The target is a DUF2505 domain-containing protein from Actinopolyspora. Its binding site is a largely hydrophobic surface of helices and loops, met here by a 65-residue, three-helix minibinder.

Target sequence: MHNGNLRRMTRRIEHHSMSRRPAARIHAALTDADCLRERLGAAKDGTAEVVSHTVTEHETRFQLRQRLPEGELPTVIRGVLGGAPLLERSESWRVREEGHFVGEVAATLRRVPSTITGSLWLRDLTPAERSVPEGASEEERPRISEFALRGEVAVHLPFLSERAEELLAGQLELVIEREREIIADWLRRGG

Starting binder: MKALDELIKYYKEYDNEENEQIGSAVYLAILIYSHDELKIDDEEYLEIVKKSIEIIKEEQKKKKK

Modelled complex:
């Protein structure tokens, strides 16, 4: 009889979206150092930053420090804790082929023993996948690319791990949504 | 005697290099308490946090041997 006690399931994060932009344009925004700085925000305290950014022939890698959202956190708590949790994030993107990109993300919270991992992919849709319904308005232009993320969150503490993972997963989903909005705006402005 | 006041006291006591692991647990406990609508009362929540601290102390004792 082996130990049949599986670790409790980690919290999963999934995101899927489509875009009217080619995958290459989105990939360029995702890996652009200036766009990364916009996604980190205009924090005046200097804790949010692009720690490293490296481009090779087929790969872009970067490391970030970023604050998680805390819009509902009371001011007194912010003062005691010193701000929102600080996420240390490492991300890479590779070109699989023209119009097809794959990425990996790993992150942890500073001061919290945690493991956050994710896989990302971004590709152009085939012509058949880009169909627009008959009678579609001009505002219903076809989506020509897709982006997907699949990730997991684990917090390594004796108690409260499940609640912590749930909280963290929710915060990470907000980050994903916000970054997607910033990238869309970046591309609209000429990116 | 709200749970938050007690959690802040624990955080101030353990937010140092000698107690990094305990400080992390209390930090996270404050974050959960502030963001989540827990279905347990404050006294029960504080007991969970106290037990977490005791467990971490016990582990530190074993590693020093």

Binder helices 1 and 2 cover target Ile77, Val80 and Leu81 and reach the loop carrying Arg111, while helix 3 lies against target Pro158, Phe159 and Leu160. Every structure and binding effect here is a computational prediction, not a measurement. Each trial starts from the parent, meaning the best design so far.

## Trial 1: I30L/I56L

Versus the starting design, I30L/I56L is predicted to bind better and becomes the parent. Binder Leu30, in helix 2, keeps isoleucine's contacts with target Ile77 and Leu81, and Leu56, in helix 3, still rests on target Pro158. Leucine generally suits helices better than beta-branched isoleucine, which may help, but neither mutation can be credited alone.

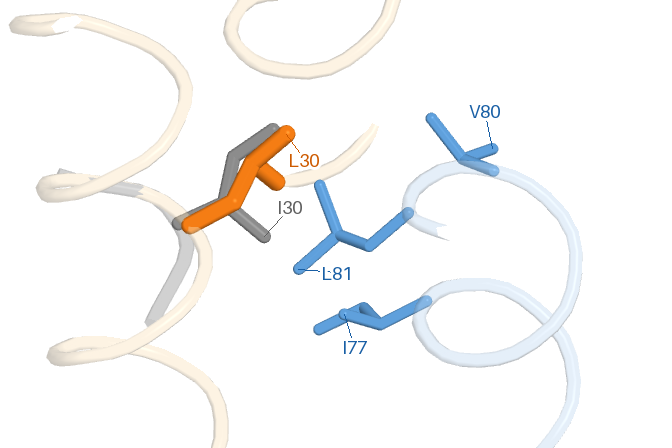
I30L is shown beside target Ile77, Val80 and Leu81, with the old side chain gray, the new one orange and target residues blue. In every panel, a dashed line is a polar contact in that particular model; the text follows the consensus of the predictions, so the two can differ.

## Trial 2: Y27F/E37D

The predicted affinity of Y27F/E37D comes out about even with the parent, which stays. Without its hydroxyl, the helix 2 ring still meets target Leu81 and Val112, trading Arg111 for Pro85, so the hydroxyl seems dispensable. Binder loop residue 37 makes no lasting contact as either acid.

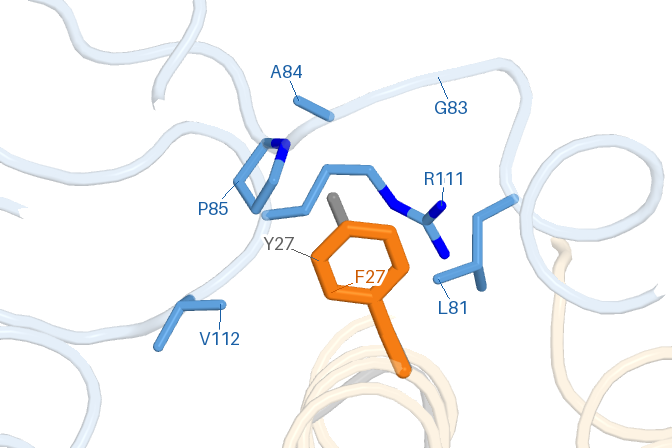
Y27F is shown with target Leu81, Pro85, Arg111 and Val112.

## Trial 3: I8K/A29V

Modelling places I8K/A29V far below the parent, and it is dropped. Binder Ile8, in helix 1, lay against target Val80, while Ala29, in helix 2, grazed target Leu160. The variant cannot be placed reliably, so its contacts are unknown. Either charge on a greasy patch or crowding by valine could be responsible.

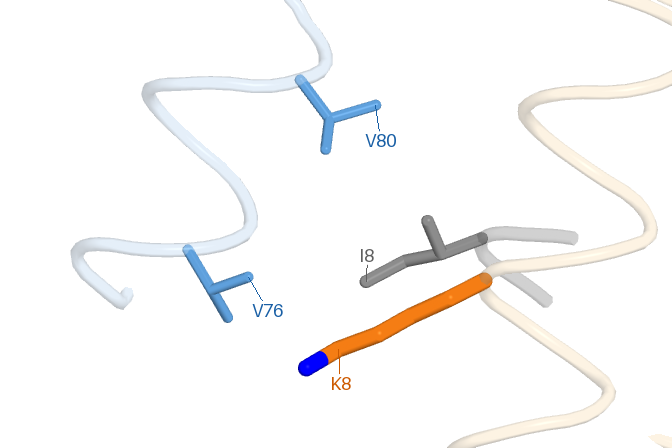
I8K is overlaid on the parent's pose, near target Val76 and Val80.

## Trial 4: L30W/I55Y

L30W/I55Y is predicted to be strongly unfavorable for binding and is discarded. Binder Leu30 sat against target Ile77 and Leu81, and Ile55, in helix 3, against target Pro158 and Phe159. No dependable bound arrangement emerges with the two aromatics. Excess bulk is a plausible cause, at either site or both.

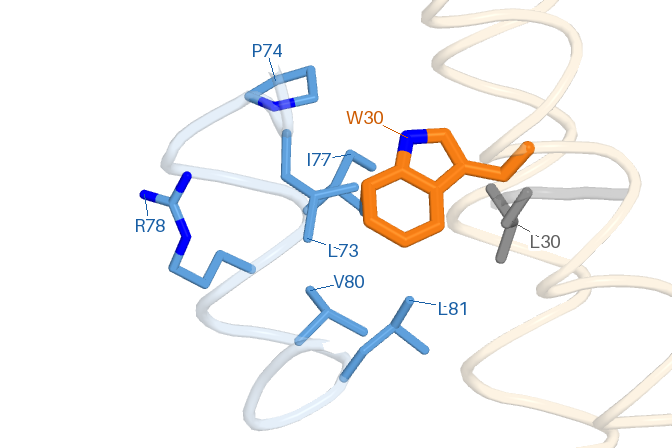
L30W is shown with target Leu73, Pro74, Ile77 and Leu81.

## Trial 5: H35L

Versus the parent, H35L is expected to bind about equally well, so His35 stays. This helix 2 leucine keeps histidine's contact with target Leu167 and adds Leu73, while binder Ile8 picks up target Ile77. The extra hydrophobic contacts bring no clear gain.

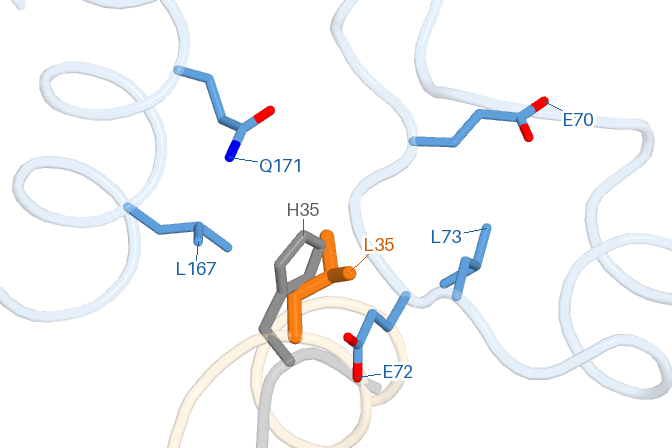
H35L is shown with target Leu73, Leu167 and Gln171.

## Trial 6: L4Y/L56M

The computed affinity of L4Y/L56M roughly matches the parent's, and neither mutation is kept. In helix 1, Tyr4 retains leucine's contact with target Ile77 and also reaches Pro74. Binder Met56 meets target Pro158 as leucine did. Both positions appear to tolerate another sizable, mostly nonpolar side chain.

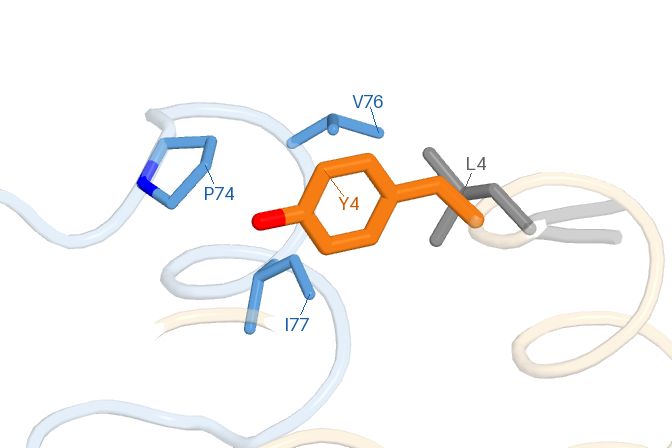
L4Y is shown with target Pro74, Val76 and Ile77.

## Trial 7: Y11F/Q21R

The prediction puts Y11F/Q21R above the parent, and both mutations carry forward. In helix 1, Phe11 still covers target Val80 and Leu81, but lies against Arg111 where tyrosine hydrogen-bonded to it. In helix 2, Gln21 only brushed target Leu157, whereas the longer Arg21 hydrogen-bonds to the backbone of target His156. The new bond, the ring packing or both may supply the gain.

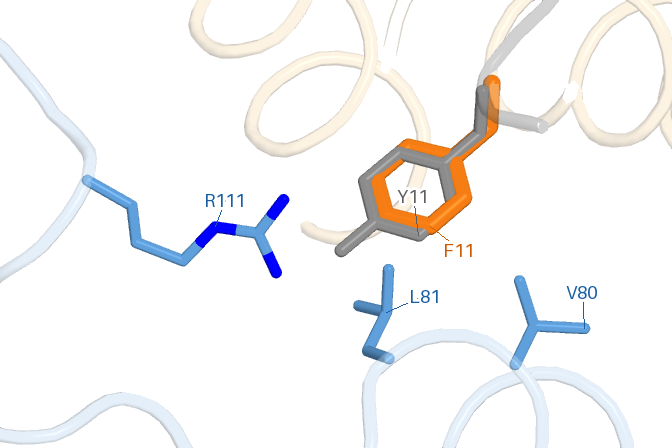
Y11F is shown with target Val80, Leu81 and Arg111.

## Trial 8: I48T

I48T is predicted to be roughly neutral for binding, so Ile48 remains. Both side chains contact target Phe159 from helix 3. Threonine keeps a methyl group and a branched shape, which may be enough here.

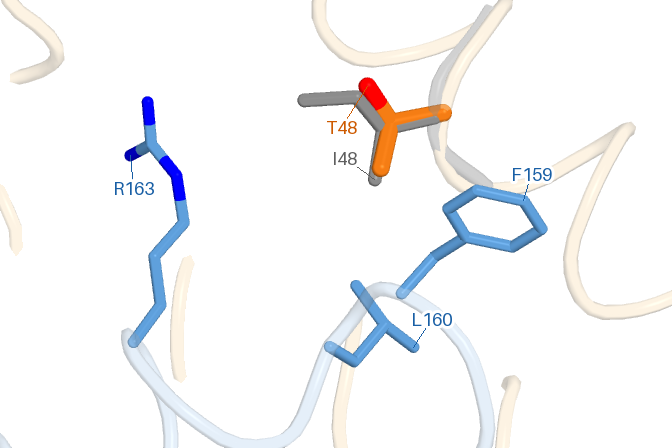
I48T is shown with target Phe159, Leu160 and Arg163.

## Trial 9: S34A

Versus the parent, S34A binds about equally well in the model and is not adopted. This helix 2 position touches target Pro74 as serine and Ile77 as alanine, suggesting that either small side chain fits.

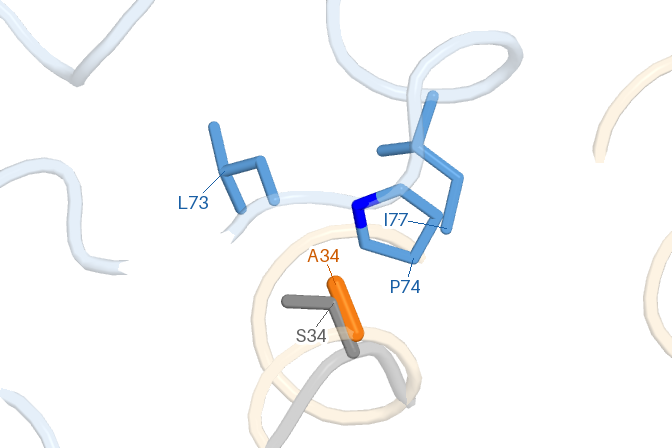
S34A is shown with target Leu73, Pro74 and Ile77.

## Trial 10: D15W/L56A

The predicted affinity of D15W/L56A falls far behind the parent, which stays. Binder loop residue Asp15 formed a salt bridge with target Arg111; tryptophan leans on that arginine but cannot pair with its charge in the same way. Binder Ala56 loses target Pro158 and only skims Phe159.

Three other contacts disappear: binder Phe11 with target Arg111, binder Arg21 with the target His156 backbone, and binder Ala25 with target Leu157. The hold on both target loops seems to loosen, though the two mutations' effects cannot be separated.

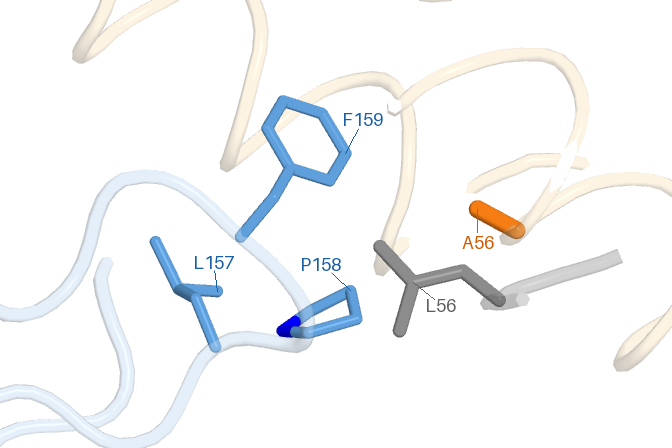
L56A is shown with target Leu157, Pro158 and Phe159.

## Trial 11: I55K

Modelling ranks I55K above the parent, and it carries forward. Binder Lys55 lies against target Pro158 and Phe159, just as isoleucine did, so the contacts do not explain the gain. Possibly lysine's methylenes preserve the packing while its charged tip sits comfortably in water.

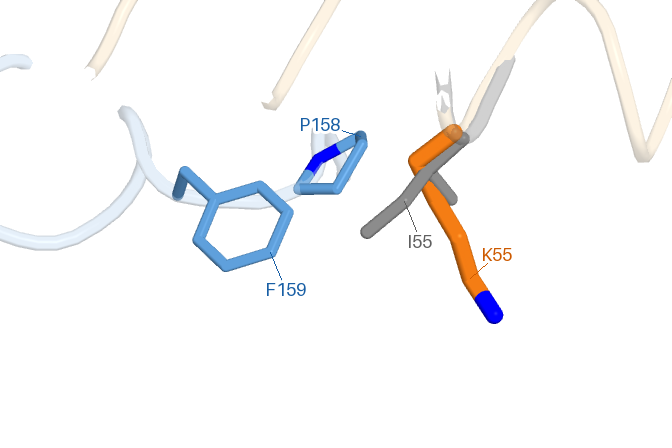
I55K is shown with target Pro158 and Phe159.

## Trial 12: S24A/K51R

S24A/K51R is computed to be about neutral for binding and is set aside. In helix 2, alanine gives up serine's hydrogen bond to the target Arg111 backbone, leaving only glancing contacts nearby. In helix 3, Arg51 rests on target Phe159 as lysine did. The hydrogen bond looks expendable, unless the new arginine compensates.

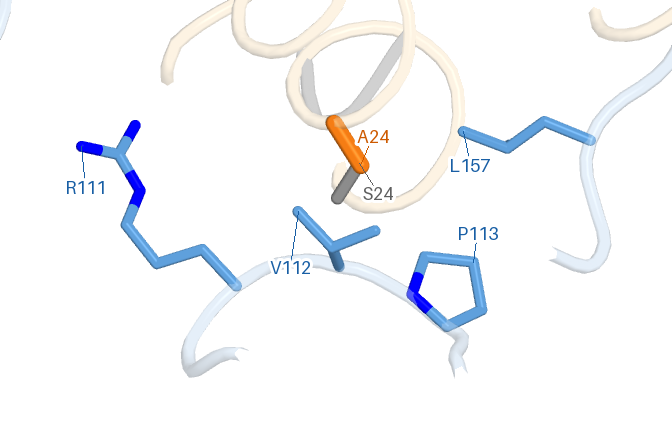
S24A is shown with target Arg111, Val112, Pro113 and Leu157.

## Trial 13: D42E

Versus the parent, D42E is predicted to bind about as well, so Asp42 stays. This helix 3 position keeps its charge and has no persistent target contact either way. Binder Leu28 loses contact with target Val112, at no evident cost.

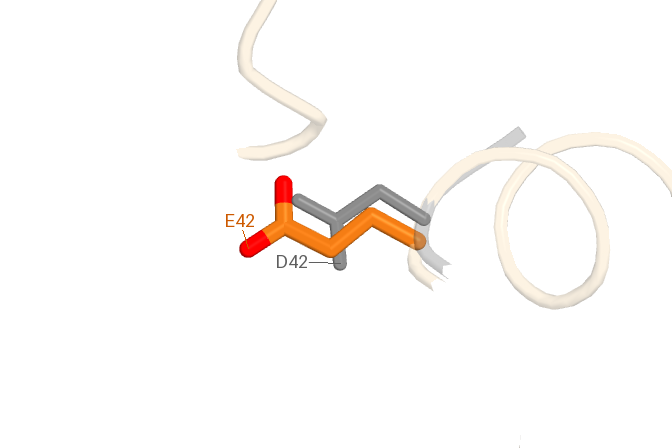
D42E is shown with no target residue close enough to draw.

## Trial 14: L4R/L56V

The modelled affinity of L4R/L56V comes out far behind the parent, and it is dropped. Binder Arg4 still meets target Ile77, but brings charge to a hydrophobic patch, and binder Ser34 loses its own contact with Ile77. Binder Leu56 reached target Leu157 and Pro158, whereas the shorter valine keeps only Pro158. Either the charge or the reduced reach could explain the loss.

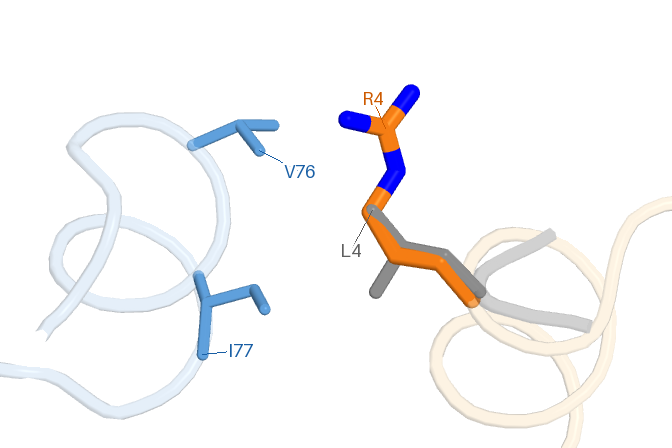
L4R is shown with target Val76 and Ile77.

## Trial 15: L28V/Y45F

The prediction places L28V/Y45F above the parent, and both mutations are kept. In helix 2, Val28 contacts target Val112 and Leu157, where leucine met Val112 and Ala164. In helix 3, Tyr45 only grazed target Leu160 and Arg163, while Phe45 settles against Leu160. Binder Ser24 gains target Pro113, and binder Leu56 loses target Leu157. A smaller side chain and a less polar ring may let the helices seat better, though neither is tested alone.

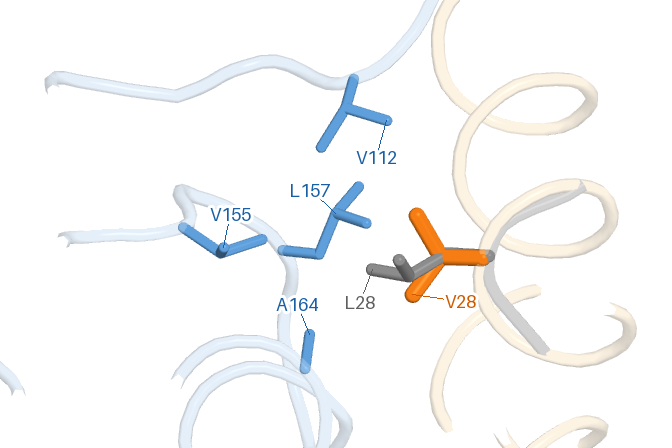
L28V is shown with target Val112, Leu157 and Ala164.

## The final design and what the target favors

The best design is the trial 15 variant, Y11F/Q21R/L28V/I30L/Y45F/I55K/I56L. It is predicted to bind far better than the start, with a confidently modelled interface.

Final binder: MKALDELIKYFKEYDNEENERIGSAVYVALLIYSHDELKIDDEEFLEIVKKSIEKLKEEQKKKKK

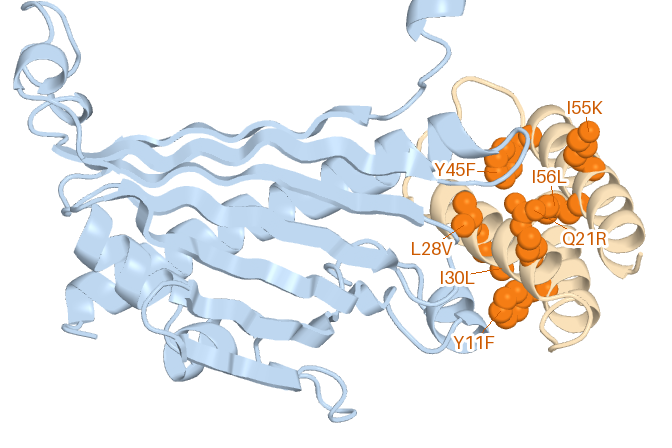
The final complex shows the target in pale blue and the binder in pale orange, with mutated side chains as orange spheres.

The predictions favor hydrophobic cover for target Ile77, Val80 and Leu81, supplied by aliphatic side chains at binder positions 4, 8, 30 and 31 and aromatics at 11 and 27. Across the site, the favored design sets Val28 on target Val112 and Leu157, Phe45 on target Leu160, and Leu56 on target Pro158. Lysine at binder position 55, beside target Pro158 and Phe159, is the only gain traced to a single mutation.

The favored polar contacts are binder Asp15 with target Arg111 and binder Arg21 with the target His156 backbone. Binder positions 24, 34, 35, 48 and 51 appear more forgiving.

The predictions argue against positive charge at binder positions 4 and 8, extra bulk at 29, large aromatics at 15, 30 and 55, and short side chains at 56. Each of these warnings comes from a paired mutation, so treat the individual positions as suspects.